# Designing a minibinder against the UPF0125 protein DEM34_04970

A loop leucine stands out on the target, the UPF0125 protein DEM34_04970 from Spiribacter halobius, because both the first and third helices of the starting 78-residue minibinder close around it. All structures and effects on binding here are computed predictions, not measurements.

Target sequence: MAGSEATAYLSVEVAYARPERQEIVAVQVPAGTTVAGAIDASGIRERFPEIDLGAQPVGIYGHVVELTTRVRDRDRIEIYRPLQADPKAQRRERARRQRRRR

Starting binder: SDEDMAELNANYVKFLVEEYGPLESKKYRKKLKKYAKKAAKRLKKAVGDRKAVAKIRIAFEKSLIKLFAEADEDEDED

Backbone model:
């Protein structure tokens, strides 16, 4: 074991929570994997084909993050459902769809 | 596990408050805080009962939609 290119693997969870249905999938991913990559590796979108990462906020411990955020060991990535019947408030709050709180 | 589900429920409440909750009116911010606190307490008590959790989450979402519509109307008139 003299290799200097060993890949560190992270243990992360991907959660999808609807009011009636909450699913958590554990996944091992290489260090450097993004939130989008971890979601893809988990296979959760195959189980729930209605997931649309372009429309659904994704967060870690209740805080929305970008899909390009790199995961850390033991992160739990959560795919949220936005409020369904509130396009005016959502549009009024952020017309530019910019997320700047990071 | 029940711990995981309790955490997911709490984080969902947090997500909704943070994503939609920046309200100018102190009146509506206080109402939002009360609704979120009540929902979080009910969700914690109902952990393990999928039907009860679903009902509480739906009711909380509906109350938020109504609250934000009311806040939006007041802000537009100002």
């Amino acid at each position: 074991m003299a290799g200097s290119e060993a890949t560190a693997y992270l243990s992360v969870e991907v959660a999808y929570a609807r009011p009636e249905r909450q699913e958590i999938v554990a996944v091992q991913v290489p260090a450097g994997t993004t939130v989008a990559g971890a979601i893809d590796a988990s296979g959760i979108r195959e189980r729930f084909p209605e997931i649309d990462l372009g429309a659904q906020p994704v967060g870690i411990y209740g805080h929305v993050v970008e899909l390009t955020t790199r995961v850390r060991d033991r992160d739990r990535i959560e795919i949220y459902r936005p409020l369904q019947a509130d396009p005016k408030a959502q549009r009024r709050e952020r017309a530019r769809r910019q997320r700047r709180r990071r | 596990s029940d711990e995981d589900m309790a955490e997911l429920n709490a984080n969902y409440v947090k997500f909704l408050v943070e994503e939609y909750g920046p309200l100018e009116s102190k009146k509506y911010r206080k109402k939002l805080k009360k609704y979120a606190k009540k929902a979080a307490k009910r969700l914690k008590k109902a952990v393990g009962d999928r039907k009860a959790v679903a009902k509480i989450r739906i009711a909380f979402e509906k109350s938020l939609i109504k609250l934000f519509a009311e806040a939006d109307e007041d802000e537009d008139e100002d």

That leucine is target L83. Binder helix 1 also crosses the target's strands at I24, R76 and E78 and reaches the loop at Y61 to H63, while helix 3 rests on target P19 and pairs with R81.

Each round mutates the parent, the best design so far, and is compared with it. Mutations always belong to the binder and are carried forward only where stated.

## 1. Y12Q + E19Y

Binding by the Y12Q + E19Y variant is predicted to surpass that of the starting design. Both mutations lie in helix 1. Y12 packs on target Y80, whereas Q12 lies against target R81 and hydrogen-bonds to its backbone. E19 only grazes target V64, whereas Y19 settles on target P57, a natural partner for an aromatic ring. Either change could explain the gain, and the pair becomes the new parent.

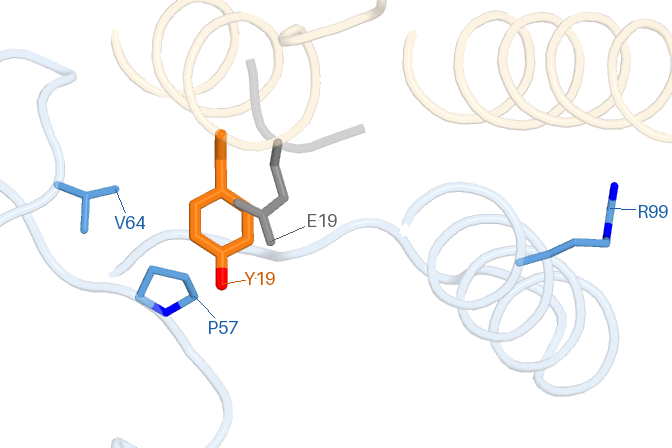
E19Y near target P57, V64 and R99, with the old side chain gray, the new one orange and target residues blue. Only one of the repeated predictions is pictured each time, with dashes for its possible hydrogen bonds; the text follows the consensus of the predictions, so the two can differ.

## 2. F15Q + G21A

With F15Q + G21A, the binder is expected to bind far less avidly. F15, in helix 1, covers target P57, V64, Y80 and P82, while Q15 keeps only P57 and Y80. A polar amide probably suits this greasy patch poorly. Position 21 has no steady target contact either way, but its effect cannot be separated.

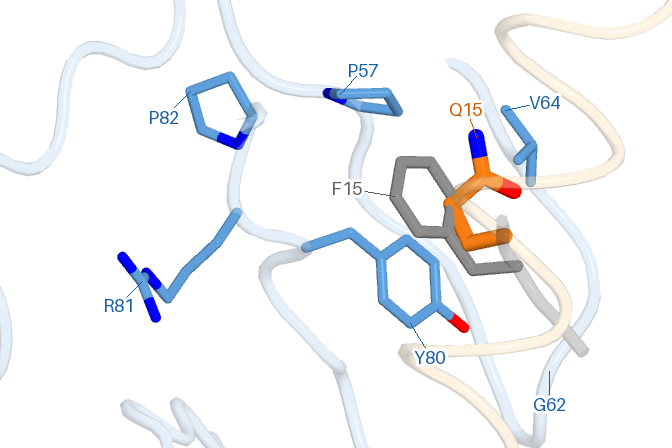
F15Q among target P57, V64, Y80 and P82.

## 3. N11Q

Upon N11Q, the complex is predicted to form less readily. N11, in helix 1, packs on target Y61, G62 and E78 and hydrogen-bonds to E78. The longer glutamine bonds to the backbone of G62 instead, suggesting that asparagine has the better reach for E78.

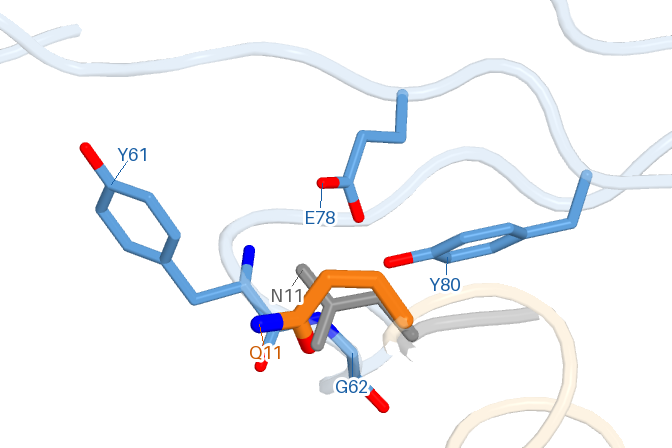
N11Q beside target Y61, G62, E78 and Y80.

## 4. E7P + E24D

Predicted binding by the E7P + E24D variant trails far behind that of the parent, and no reliable bound arrangement emerges. Proline cannot make E7's salt bridge with target R76, and it lacks the backbone NH that helps hold helix 1 together. It is the likelier cause, since loop residue E24 has no steady target contact.

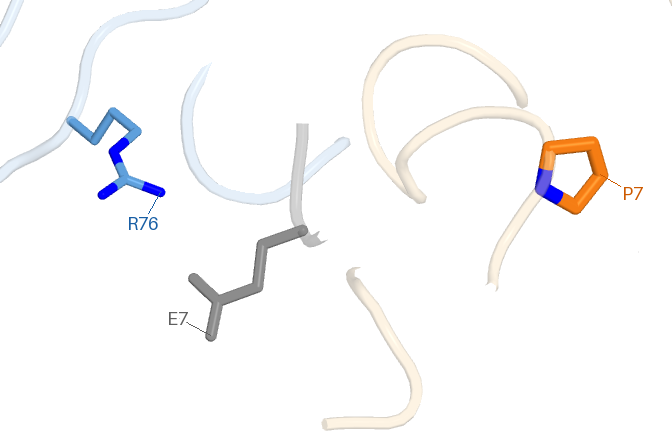
E7P near target R76, with the variant laid onto the parent's pose.

## 5. M5Y + L8F

With M5Y + L8F, the binder is expected to bind far less avidly. In helix 1, M5 packs on target Q22 and I24, but Y5 keeps only Q22. F8 retains L8's contacts with target A15, A17 and E78, trading I24 for Y16 and Y80. The binder shifts, perhaps because neighboring rings are hard to fit against these strands.

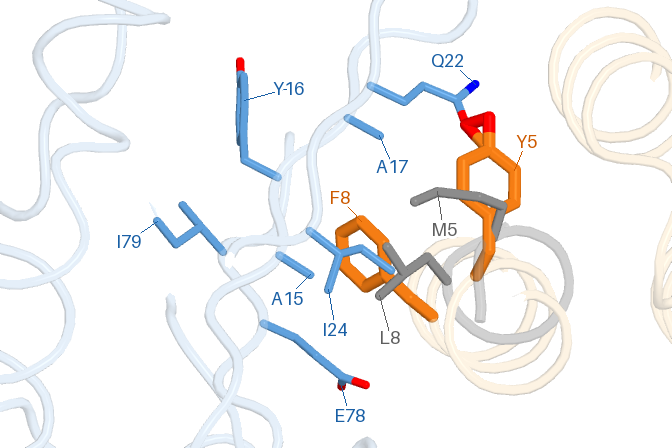
M5Y and L8F against target A15, Y16, A17, Q22, I24 and E78.

## 6. L8F

Upon L8F alone, the complex is predicted to form about as readily as the parent's. F8 again gives up target I24 for Y16 and Y80, apparently an even exchange. The previous loss therefore points to M5Y, alone or combined with F8. The parent stays unchanged.

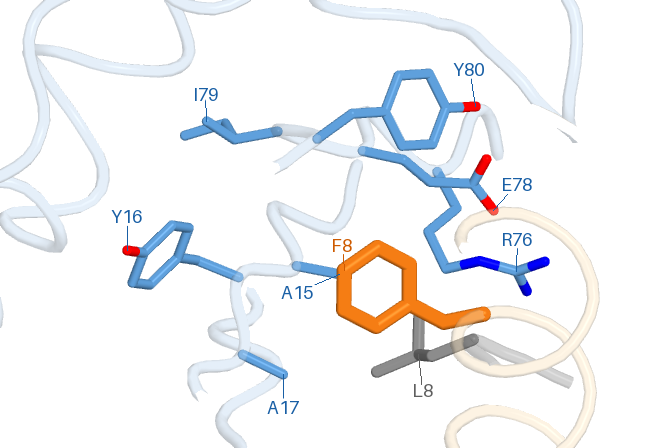
L8F beside target A15, Y16, A17, E78 and Y80.

## 7. D4E + E7Y

Binding by the D4E + E7Y variant is predicted to trail that of the parent. Early in helix 1, both D4 and E7 form salt bridges with target R76. E4 keeps its bridge but comes close to the like charge of target E13. Y7 loses its bridge and merely brushes target Y61, R76 and E78. Either electrostatic change could be costly.

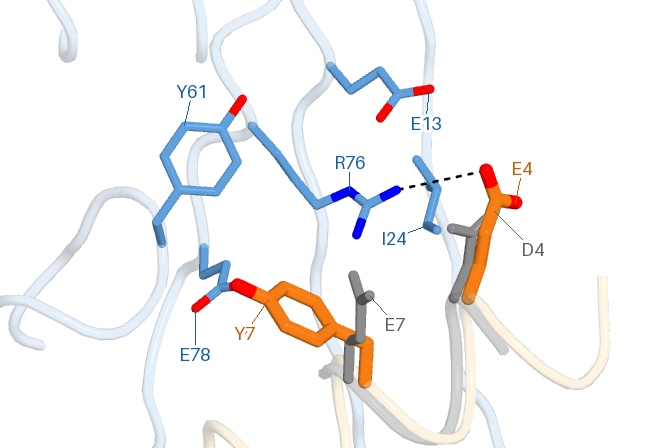
D4E and E7Y near target E13, I24, Y61, R76 and E78.

## 8. V53A

With V53A, the binder is expected to bind less avidly. V53, in helix 3, only skims target P19 and Q22, and alanine has no steady contact. Binder Q12 and E61 also stop packing on target R81, so valine may help position the helices.

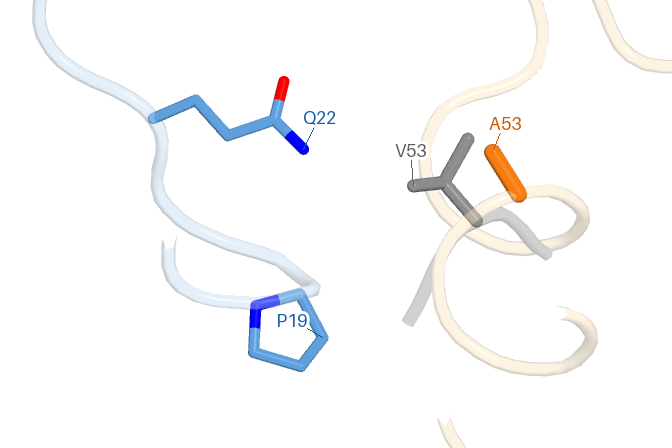
V53A near target P19 and Q22.

## 9. F15M + E75G

Upon F15M + E75G, the complex is predicted to form far less readily. M15 loses target P82 but reaches V58, G59 and G62, adding a backbone hydrogen bond to G62. Loop position 75 has no steady target contact before or after. The wider reach does not explain the loss; a flexible chain may replace the flat ring poorly, or E75G may contribute.

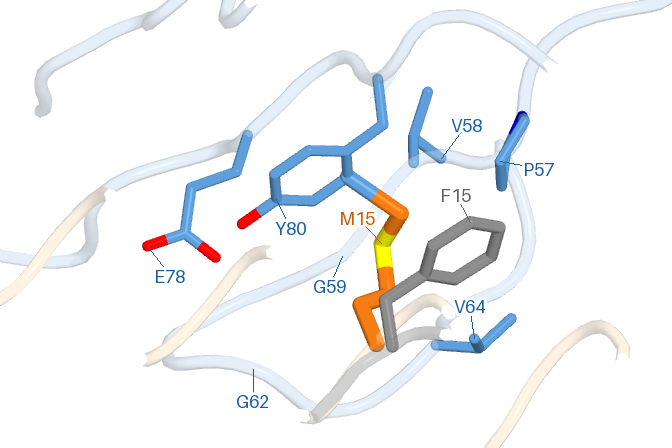
F15M among target P57, V58, G59, G62, V64 and Y80.

## 10. Y20E + E61A

Predicted binding by the Y20E + E61A variant falls far short of the parent's, with no dependable placement on the target. In the parent, Y20 in helix 1 packs on target L83 and hydrogen-bonds to its backbone. E61 in helix 3 also packs on L83 and forms a salt bridge with target R81. Changing both probably dismantles the grip on this loop, though their shares are unknown.

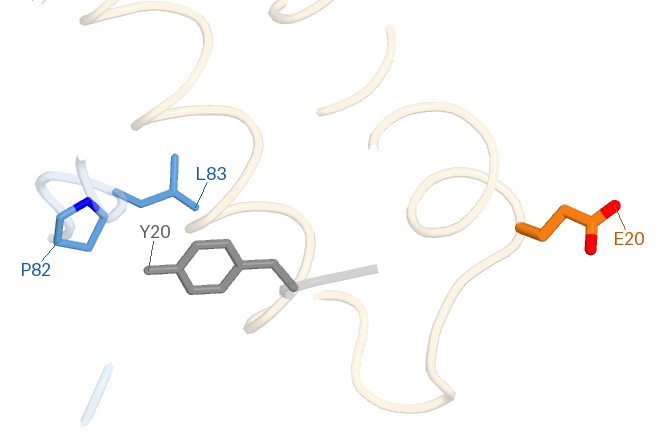
Y20E near target P82 and L83, with the variant laid onto the parent's pose.

## 11. L16R + R57Y

With L16R + R57Y, the binder is expected to bind far less avidly. L16, in helix 1, packs on target L83. R16 abandons that contact and bonds to the backbone of target R81, bringing positive charges together. In helix 3, Y57 keeps R57's contact with target P19 but loses its hydrogen bonds to the backbone of A17 and R18. Trading hydrophobic packing for repulsion at position 16 is a plausible cause, though not isolated.

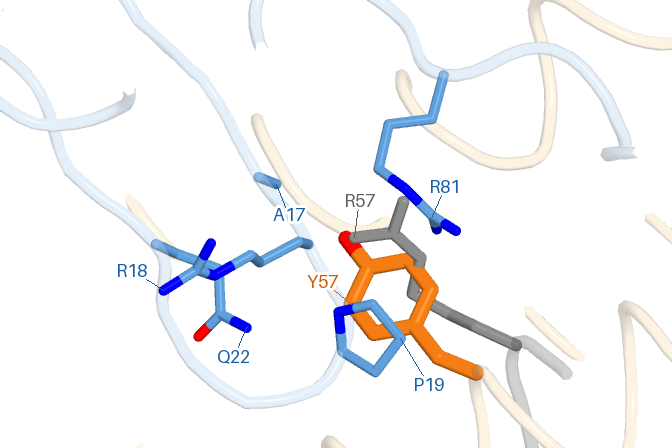
R57Y near target A17, R18, P19, Q22 and R81.

## 12. L64H + E75R

Upon L64H + E75R, the complex is predicted to form less readily. Position 64, in helix 3, still packs on target L83, but polar histidine is probably a poorer partner for leucine. Binder E61 also loses its salt bridge with target R81. R75 has no steady target contact, although the charge reversal could matter indirectly.

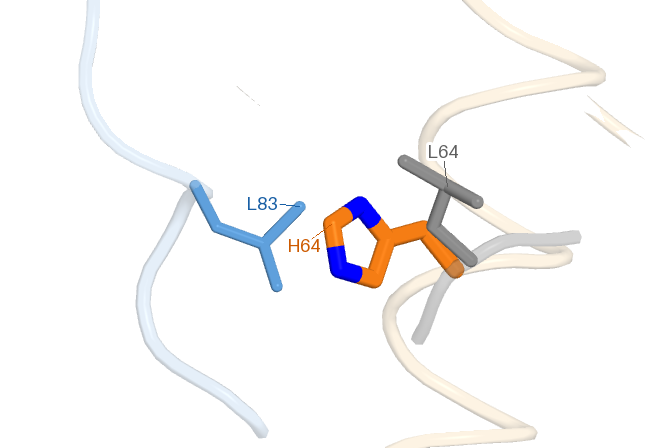
L64H against target L83.

## 13. N11I

Binding by the N11I variant is predicted to trail that of the parent. Isoleucine packs on target E78 and Y80, but leaves Y61 and G62 and cannot hydrogen-bond to E78. Both substitutions at position 11 lose that bond, which supports a role for the short amide.

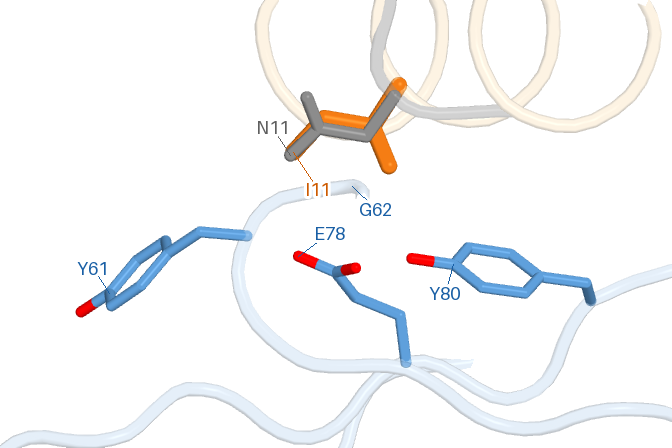
N11I beside target Y61, G62, E78 and Y80.

## 14. K14Y

With K14Y, the binder is expected to bind less avidly. K14, in helix 1, lies along target G62 and H63, whereas tyrosine finds no lasting contact. Binder E18 also loses its hydrogen bond to H63. A slender, flexible side chain seems to follow this loop better than a ring.

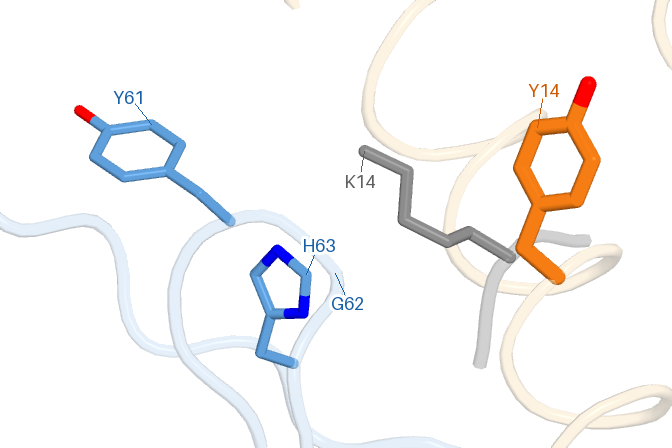
K14Y near target Y61, G62 and H63.

## 15. M5Q + E24Y

Upon M5Q + E24Y, the complex is predicted to form less readily. Q5 only grazes target Q22, giving up methionine's packing there and on I24. Loop position 24 has no steady target contact as either residue. The lost hydrophobic packing at position 5 is the more visible explanation.

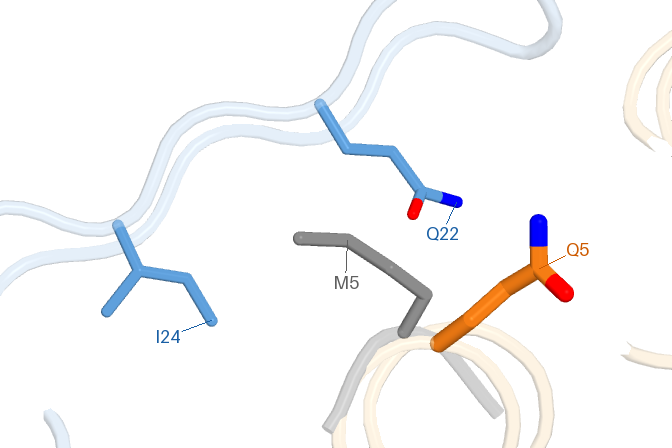
M5Q near target Q22 and I24.

## 16. Q12E

Predicted binding by the Q12E variant trails that of the parent. E12 keeps the hydrogen bond to the backbone of target R81 but packs on Y80 instead of R81. The binder shifts, and its D4 loses the salt bridge with target R76. A neutral amide appears to fit better than an acid, even beside an arginine.

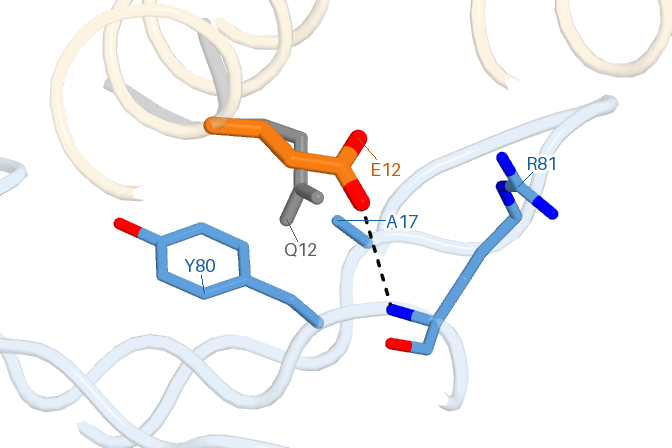
Q12E beside target A17, Y80 and R81.

## 17. R57I

With R57I, the binder is expected to bind less avidly. Isoleucine cannot make arginine's hydrogen bonds to the backbone of target A17 and R18, and it only brushes P19 and R81. Losing those bonds and the packing on P19 together, with nothing in return, probably accounts for the drop.

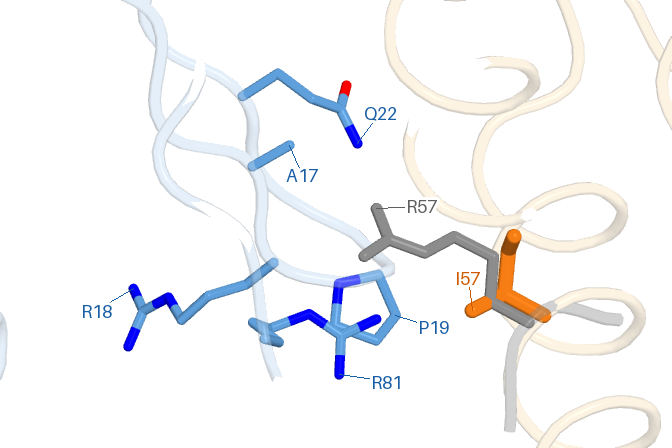
R57I near target A17, R18, P19 and R81.

## 18. E24Y

Upon E24Y alone, the complex is predicted to form more readily. Unlike E24, loop residue Y24 now packs on target R91, while binder L23 reaches target K88 and binder Y19 reaches P82. This extension along the target's basic tail may outweigh the lost salt bridge between binder E61 and target R81. The result also implicates M5Q in round 15. E24Y joins the parent.

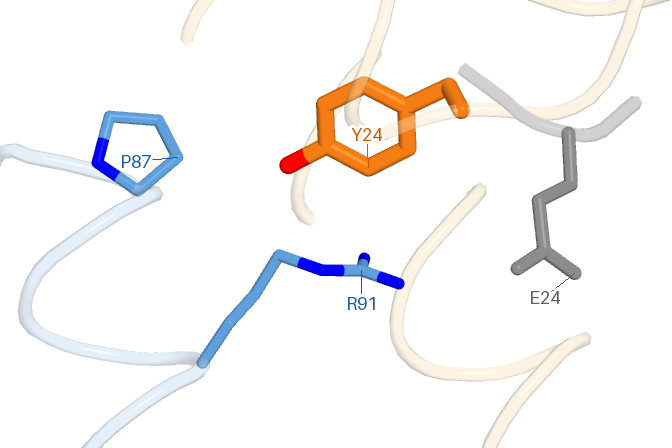
E24Y near target P87 and R91, with the old binder laid onto the new pose.

## 19. L8F + R57Y

Binding by the L8F + R57Y variant is predicted to surpass that of the parent. F8 keeps target A15 and E78, and exchanges I24 for Y16 and A17. Y57 gives up arginine's backbone hydrogen bonds, but packs on target P19 and Q22 and removes a positive charge near R81. Binder E61 regains its salt bridge with R81.

L8F alone made little difference on the earlier parent, so the gain may come from R57Y or from the combination. Tolerance of Y57 here also strengthens the case against L16R in round 11. Both mutations are kept.

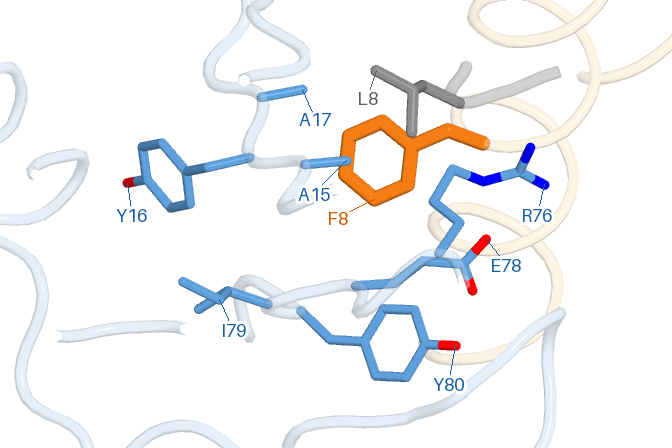
L8F against target A15, Y16, A17 and E78.

## The resulting design

The best design carries L8F + Y12Q + E19Y + E24Y + R57Y. It is predicted to bind far better than the starting binder, and its interface is modelled with confidence.

Final binder: SDEDMAEFNANQVKFLVEYYGPLYSKKYRKKLKKYAKKAAKRLKKAVGDRKAVAKIYIAFEKSLIKLFAEADEDEDED

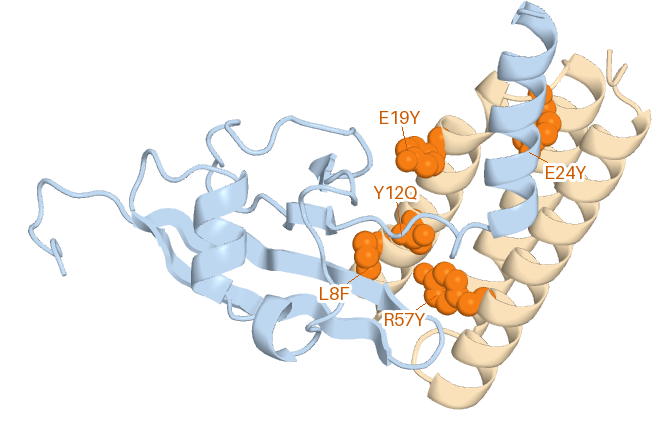
The final complex, with the target pale blue, the binder pale orange and side chains that differ from the start as orange spheres.

## What the predictions favor

The predictions favor a largely hydrophobic cradle for target L83, formed by binder L16, Y20, E61 and F68, with Y20 bonding to the backbone and E61 pairing with target R81. Rings suit the target's prolines: binder F15 and Y19 cover P57 and P82, and Y57 covers P19. Against the strands, the binder does well with methionine at 5 and leucine or phenylalanine at 8. Tyrosine at 24 is favored too, although its contact with target R91 does not persist in the final model.

Polar positions call for a close match: acids at binder 4 and 7 for target R76, asparagine at 11 for E78, glutamine at 12 for the R81 backbone, and lysine at 14 along G62.

Single mutations argue against shrinking V53, replacing N11 with glutamine or isoleucine, or placing an acid at 12, tyrosine at 14 or isoleucine at 57. Paired mutations caution, less conclusively, against proline in helix 1, replacing M5 or F15, and putting charged or polar side chains at 16, 20 or 64.